User: An isoleucine on a strand of the transcriptional activator HlyU meets both CDR1 and CDR3 of my nanobody. What surrounds it?

Target: MSFLKRLFGGGSSEAPAAKTTASDPVDYKGFSIQATPFQEGGQYQTCGVIRKEIGGETKEYRFIRADRFTSVDDATDITLRKAKQLVDEQGERLFQ

Starting binder: EVQLVESGGGLVQPGGSLTLSCAASGSSISGLFLAWYRQAPGKKRELVAGIDVLGIPDYMDSVKGRFTISRDNAKNSVYLQMNSLRAEDTAVYYCAAIEIGPSYLIAYWGQGTLVTVSS

Predicted starting complex, target first:
Amino acid sequence: MSFLKRLFGGGSSEAPAAKTTASDPVDYKGFSIQATPFQEGGQYQTCGVIRKEIGGETKEYRFIRADRFTSVDDATDITLRKAKQLVDEQGERLFQ
Amino acid sequence: EVQLVESGGGLVQPGGSLTLSCAASGSSISGLFLAWYRQAPGKKRELVAGIDVLGIPDYMDSVKGRFTISRDNAKNSVYLQMNSLRAEDTAVYYCAAIEIGPSYLIAYWGQGTLVTVSS
């Protein structure tokens, strides 16, 4: 169940939804990273997920970054770069 | 369901500062990505600053070093400190709380607060 809606100045509590499109996962330093950009207003927002198996469980960290692009390929590439940076800087702390 | 109310907008001279506040009610923001968006006249709404569940912020290039986003989960609130304001920062600023799901995003929006930067 999903739908896309832009809410402008609304007083009602309706929450808009956007559908994401997933890239193929990429392995990086034992983490699985995947871009999931979403389109809003004709541009793609950088958005992704970082996963790792820890203690028999798959842990996830999901993120949005401010960069946006008209091309889904550019949004994907930058999302993966940002994900690698997050892994490098935070490691398993992403799952706390 | 989350209800969001922004405050702190107003008229300020170039180079000035403002602090925007966003108070949430109905549900906790602790598991949500929080953001400030803005919309200037004739432009599309854009993400200005975001802060994730771990407190890691990110900013659009034009505001880096001038704006600071923060969250206070205990007060169910998010803030935007805006320094060194410029005329191009004039916009309606919207607080957003976003649930990032496996194949969808659900966003809750405030009604906006106007920031005018004018000499």
């Amino acid at each position: 169940m999903s739908f896309l809606k832009r809410l402008f100045g609304g007083g009602s509590s309706e929450a808009p939804a956007a559908k994401t499109t997933a890239s193929d996962p990429v392995d990086y330093k034992g983490f699985s990273i995947q871009a999931t950009p979403f389109q809003e207003g004709g541009q793609y927002q950088t958005c992704g997920v970082i996963r790792k198996e820890i203690g028999g469980e798959t842990k996830e960290y999901r993120f949005i970054r401010a960069d946006r692009f008209t091309s889904v390929d550019d949004a994907t590439d930058i999302t993966l770069r940002k994900a690698k940076q997050l892994v490098d800087e935070q490691g398993e702390r992403l799952f706390q | 369901e989350v209800q969001l109310v922004e405050s702190g907008g107003g008229l300020v001279q170039p180079g000035g500062s403002l602090t925007l506040s966003c108070a949430a009610s109905g549900s906790s923001i602790s598991g949500l990505f929080l953001a400030w968006y803005r919309q200037a006249p004739g432009k599309k709404r854009e993400l200005v600053a975001g802060i994730d569940v771990l407190g890691i912020p990110d900013y659009m290039d034009s505001v880096k070093g001038r704006f600071t986003i923060s969250r206070d989960n205990a007060k169910n609130s998010v803030y935007l400190q805006m320094n060194s304001l410029r005329a191009e920062d004039t916009a309606v600023y919207y607080c957003a709380a976003i649930e990032i799901g496996p194949s969808y995003l659900i966003a809750y929006w405030g009604q906006g607060t106007l920031v005018t930067v004018s000499s």

Model: That is target Ile64, numbering each chain sequentially rather than by antibody convention. CDR3 also runs along target Ala18 to Thr20, while CDR2 covers target Tyr61 and the helical Gln90 and Leu94. All structures and binding effects here, however plausible, are computed rather than measured.

User: In CDR3, Tyr104 grazes target Ala18 to Thr20, while Leu105 pairs with the Ala18 backbone and touches Thr20 and Phe38. Would Y104L+L105N be an upgrade?

Model: Yes, a predicted upgrade, and it becomes the current lead. Leu104 lies against target Ala17 to Lys19, and Asn105 keeps the backbone bond. A closer fit along that strand may help, though neither edit is isolated.

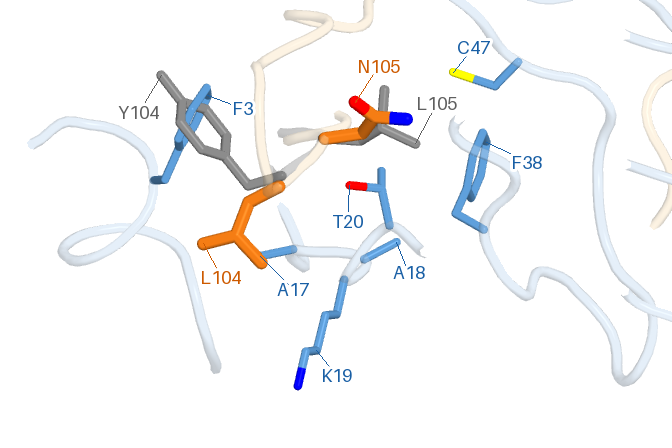
Y104L+L105N, with old side chains gray, new ones orange, and target residues including Ala17 to Thr20 and Phe38 blue. Dashes in these pictures mark polar contacts in a single prediction; the description keeps to bonds found in a majority of the models.

User: Phe33 in CDR1 touches target Ile64, and Leu54 in CDR2 touches target Tyr61 and Leu94. Does F33Y+L54I compromise binding?

Model: No, it is predicted to match the current lead, which stays. Both replacements keep those contacts, as suits conservative edits.

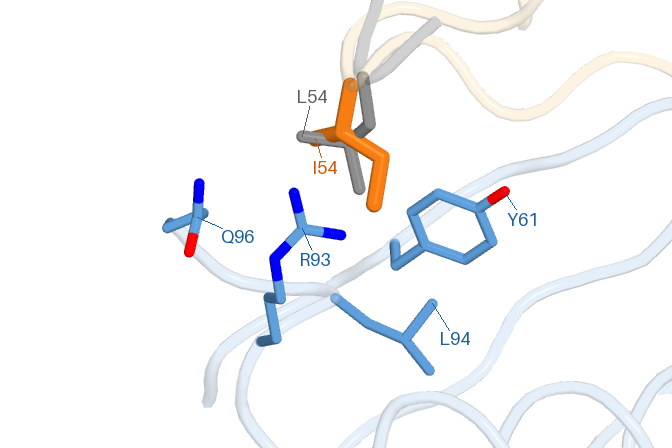
L54I beside target Tyr61 and Leu94.

User: In CDR3, Pro102 rests on target Arg62, and Ala107 skims target Ala15 and Pro16. Is P102T+A107F an improvement or a regression?

Model: A predicted improvement, and both edits carry forward. Thr102 hydrogen-bonds to target Arg62 and, through its backbone, Thr20. Phe107 pairs with the target's Pro16 backbone and meets Phe38. Either the polar bonds or the aromatic packing could be responsible.

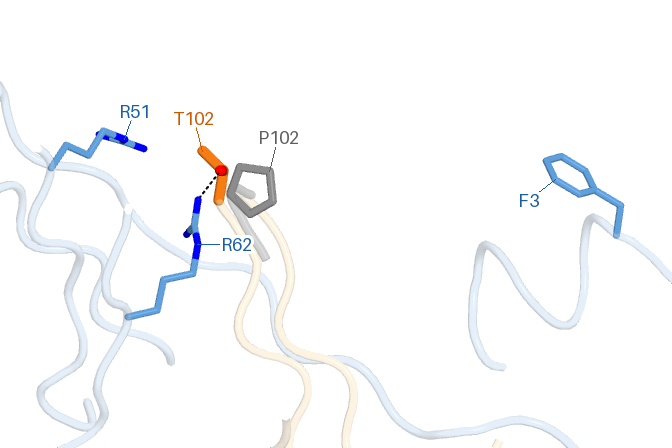
P102T beside target Arg51 and Arg62.

User: Ile100 in CDR3 lies across target Arg62, Phe63 and Ile64, and binder Ser103 bonds through its backbone to target Thr20. How would you classify I100W+S103Y?

Model: As affinity-reducing in the predictions. Trp100 additionally reaches target Cys47 and Tyr103 keeps the backbone bonds, but binder Thr102 loses its hydrogen bonds. The added bulk may distort the loop.

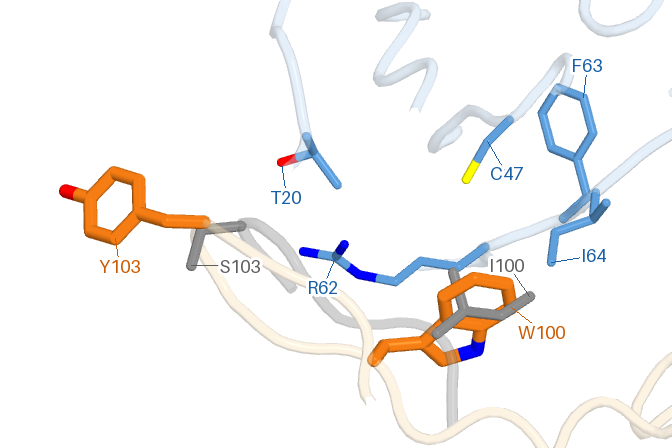
I100W+S103Y beside target Thr20, Cys47 and Arg62 to Ile64.

User: Binder Thr102 bonds to target Thr20 and Arg62, and Leu104 touches target Ala17 and Lys19. If I order T102P+L104E, should I expect better or worse binding?

Model: Expect about the same, so the current lead stays. Pro102 trades the hydrogen bonds for packing against target Arg62, and Glu104 retains only Ala17. This hints that Phe107 matters more than Thr102 in the earlier gain.

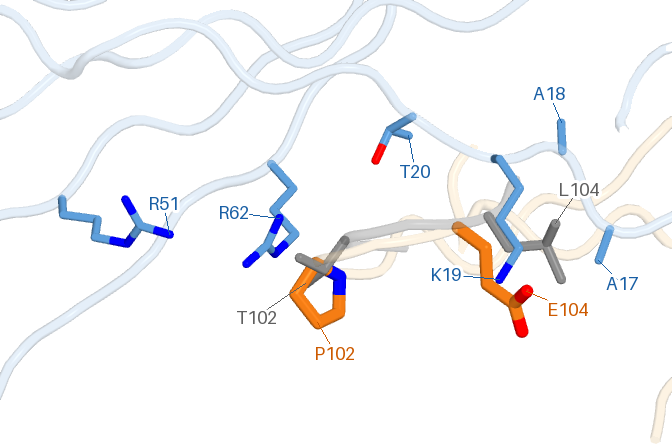
T102P+L104E beside target Ala17, Lys19 and Arg62.

User: Binder Ile100 covers target Arg62 to Ile64, and Asn105 pairs with target Ala18. Evaluate I100W+N105D.

Model: Computed affinity falls sharply. Asp105 forms a salt bridge with target Arg62, but the binder shifts, losing the Ala18 pairing and Thr102's bonds. The new charge pair apparently cannot offset that disruption.

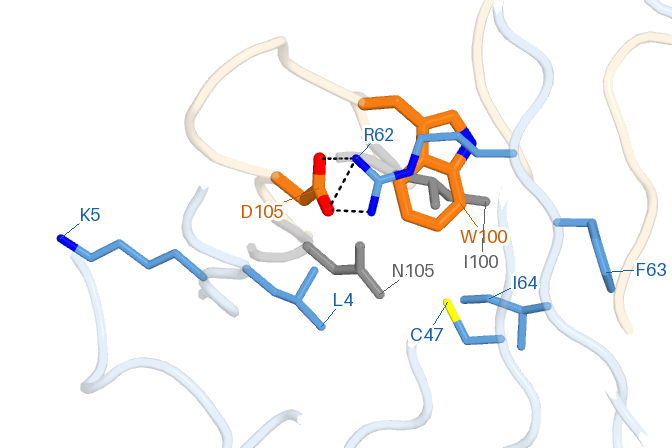
I100W+N105D near target Arg62 to Ile64, with the old binder laid onto the new pose.

User: Suppose I swap in F33W+N105I, where Phe33 touches target Ile64 and Asn105 bonds to target Ala18. Is that an upgrade?

Model: No, a predicted downgrade. Those contacts persist and Ile105 adds target Thr20 and Phe38, but framework Glu46 loses its salt bridge to target Arg68. The larger tryptophan may nudge the framework away.

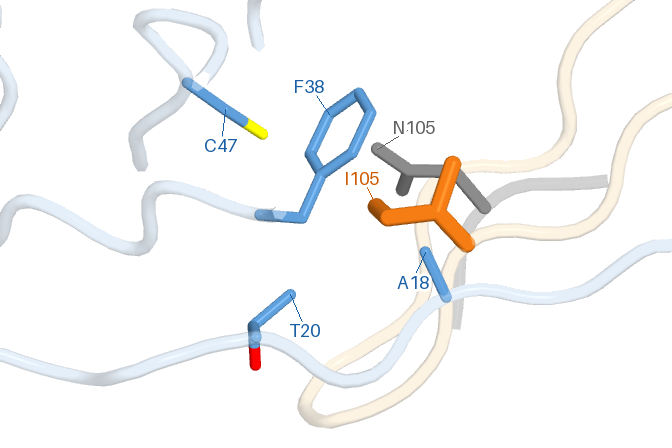
N105I beside target Ala18, Thr20 and Phe38.

User: In CDR2, Leu54 sits against target Tyr61 and Leu94. Asp58 touches target Arg65 and bonds to the Ala66 backbone, near the like-charged Asp67. Does L54W+D58V compromise binding?

Model: Yes, severely in the predictions, which give no reliable placement of the binder. Tryptophan might crowd its patch, and valine's side chain cannot hydrogen-bond, but there are no contacts to check.

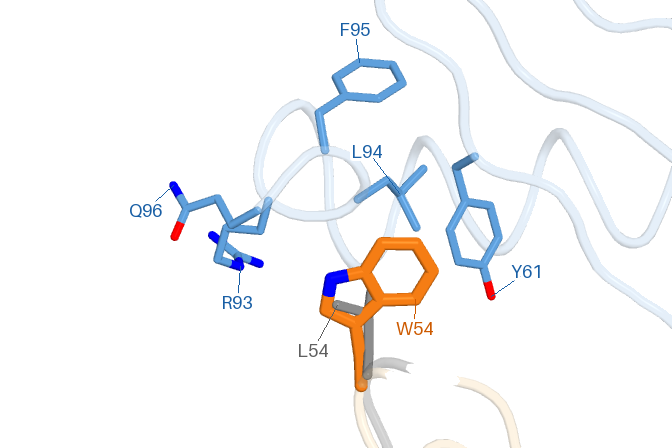
L54W near target Tyr61 and Leu94, laid onto the earlier pose.

User: Next to Leu54 and its target partners Tyr61 and Leu94, binder Ile56 touches target Gln90. Is L54E+I56Y an improvement or a regression?

Model: A large predicted regression, with no trustworthy bound structure. Charge on a hydrophobic patch is a plausible cause, as is tyrosine's bulk.

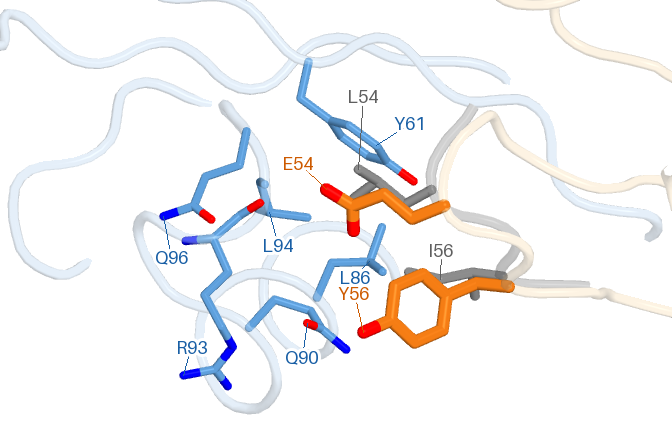
L54E+I56Y near target Tyr61, Gln90 and Leu94, laid onto the earlier pose.

User: Binder Phe33 meets target Ile64, and Leu104 meets target Ala17 and Lys19. Classify F33W+L104Y.

Model: Affinity-reducing, as modelled. Tyr104 keeps those partners, and Trp33 adds a bond to the target's Ile64 backbone. Yet binder Trp109 leaves target Pro16, and Glu46 again loses target Arg68. That recurrence casts suspicion on Trp33 without proving it responsible.

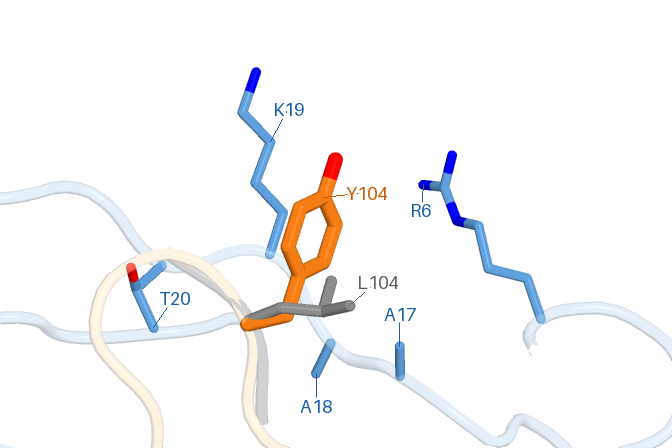
L104Y beside target Ala17 to Thr20.

User: I'm considering F33Y+D58M, at the residues touching target Ile64 and target Arg65 and Ala66, respectively. Does it bind better or worse?

Model: Predicted binding is far worse, and the docking is uncertain. Since F33Y is tolerated alongside L54I, losing Asp58's hydrogen bond is the likelier cause.

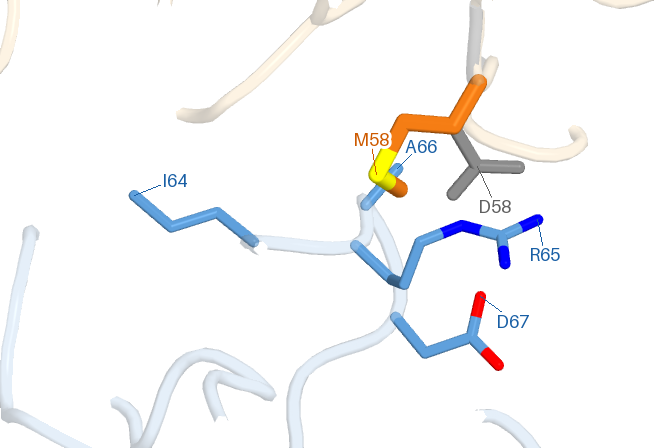
D58M near target Arg65 to Asp67, laid onto the earlier pose.

User: In CDR3, Ile100 covers target Arg62 to Ile64, and Tyr108 touches target Ala15. What does I100R+Y108T do to affinity?

Model: Predicted affinity drops steeply. Arg100 bonds to the target backbone at Gly48 and Phe63 but sits near the positive Arg62, while Thr108 finds no lasting partner. The binder shifts, losing Glu46's salt bridge although Asp58 gains one with target Lys82. Repulsion and lost packing may both contribute.

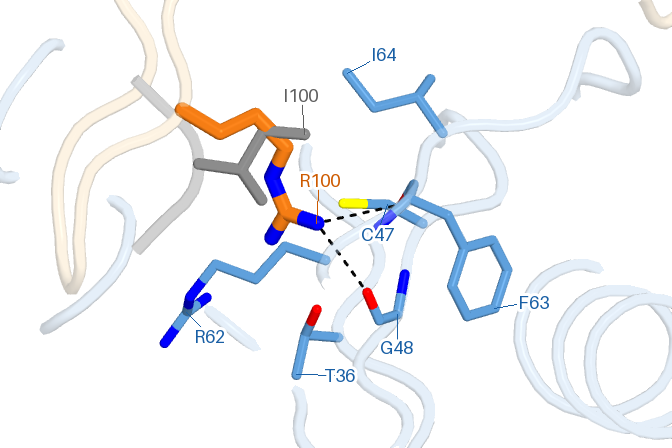
I100R beside target Gly48 and Arg62 to Ile64.

User: Would I100P+S103D be an upgrade, given Ile100's packing against target Arg62 to Ile64 and Ser103's backbone bonds to target Thr20?

Model: No, a major predicted downgrade, leaving no dependable complex. Proline may bend the loop unfavorably, though the aspartate could also contribute.

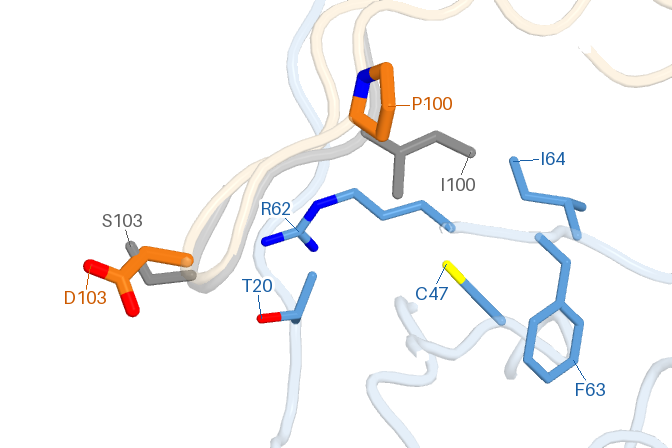
I100P+S103D with target Thr20 and Arg62 to Ile64.

User: Binder Leu54 contacts target Tyr61 and Leu94, and Asp58 bonds to target Ala66. Does L54Q+D58L compromise binding?

Model: Yes, the predicted loss is large, and no clear binding mode emerges. The edits put a polar group on a hydrophobic patch and remove a hydrogen-bonding side chain, and either might suffice.

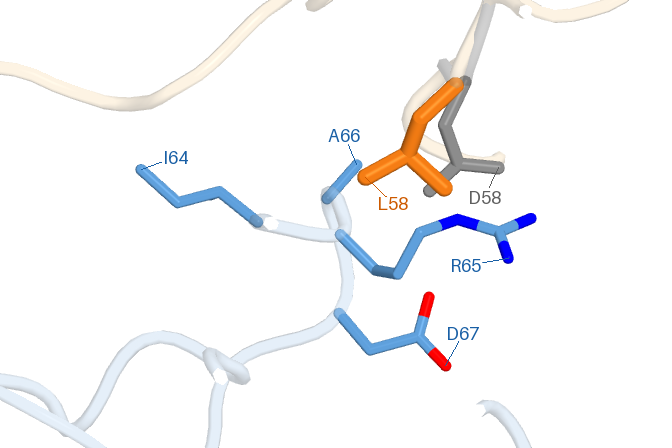
D58L near target Arg65 to Asp67, laid onto the earlier pose.

User: With Leu54 against target Tyr61 and Leu94, and Ile56 against target Gln90, is L54K+I56V an improvement or a regression?

Model: A severe computed regression, with the binder's position unresolved. Valine is a mild change, so lysine is the stronger suspect. The patch seems to dislike either charge.

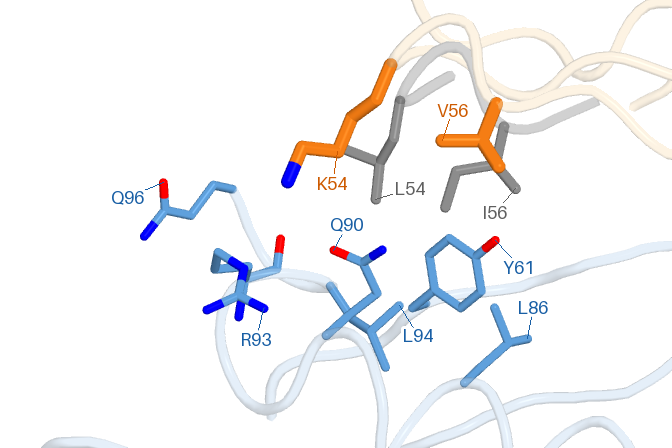
L54K+I56V near target Tyr61, Gln90 and Leu94, laid onto the earlier pose.

User: Binder Phe33 touches target Ile64, while Phe107 engages target Pro16 and Phe38. Classify F33V+F107M.

Model: Strongly affinity-reducing in the predictions. Both replacements keep their partners, but binder Ile98 and Ile100 lose target Ile64, and Gly101 loses its bond to target Arg62. Despite new contacts elsewhere, one or both rings may be needed to seat CDR3.

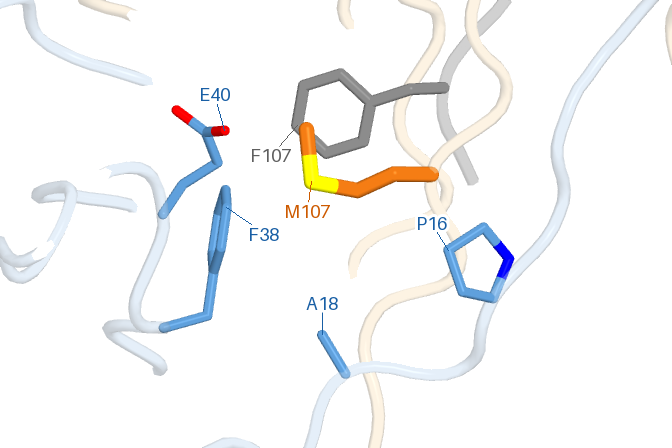
F107M beside target Pro16 and Phe38.

User: In CDR2, Leu54 touches target Tyr61 and Leu94, and Tyr59 only brushes target Ala66. If I order L54I+Y59L, is binding better or worse?

Model: Predicted binding is better, making this the current lead. Ile54 keeps the same partners, Leu59 still only brushes Ala66, and binder Asp58 is no longer close to target Asp67. Reduced repulsion might help, but the edited residues' own contacts don't explain the gain.

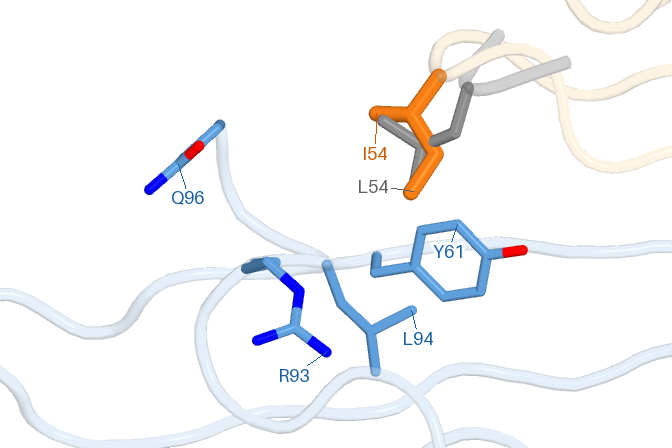
L54I beside target Tyr61, Arg93 and Leu94.

User: Which design is best overall?

Model: The one carrying L54I+Y59L+P102T+Y104L+L105N+A107F. It has a confidently modelled interface and is predicted to bind far better than the start.

Final binder: EVQLVESGGGLVQPGGSLTLSCAASGSSISGLFLAWYRQAPGKKRELVAGIDVIGIPDLMDSVKGRFTISRDNAKNSVYLQMNSLRAEDTAVYYCAAIEIGTSLNIFYWGQGTLVTVSS

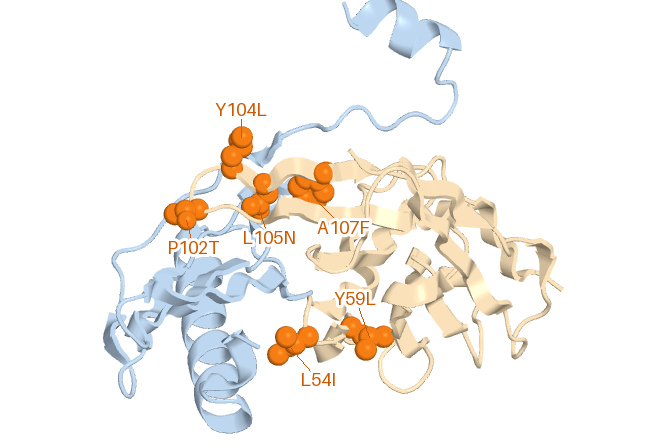
The final complex, with the target pale blue, the binder pale orange and changed side chains as orange spheres.

User: What does this target want from a binder?

Model: The predictions favor a CDR3 whose backbone pairs with target Pro16, Ala18 and Thr20, with binder Phe107 against target Phe38. Binder positions 102 and 104 appear more forgiving. Around target Ile64, they favor binder Phe33, Ile98 and Ile100: a modest ring and branched hydrophobic side chains.

In CDR2, they favor leucine or isoleucine at 54 against target Tyr61 and Leu94, Ile56 against target Gln90, and Asp58 bonded to the target's Ala66 backbone. The best design also keeps salt bridges from framework Arg45 and Glu46 to target Glu40 and Arg68.

They disfavor variants with tryptophan or valine at binder position 33, bulky, polar or charged residues at 54, hydrophobic residues at 58, and tryptophan, arginine or proline at 100. Because every trial pairs its edits, these individual preferences remain inferences.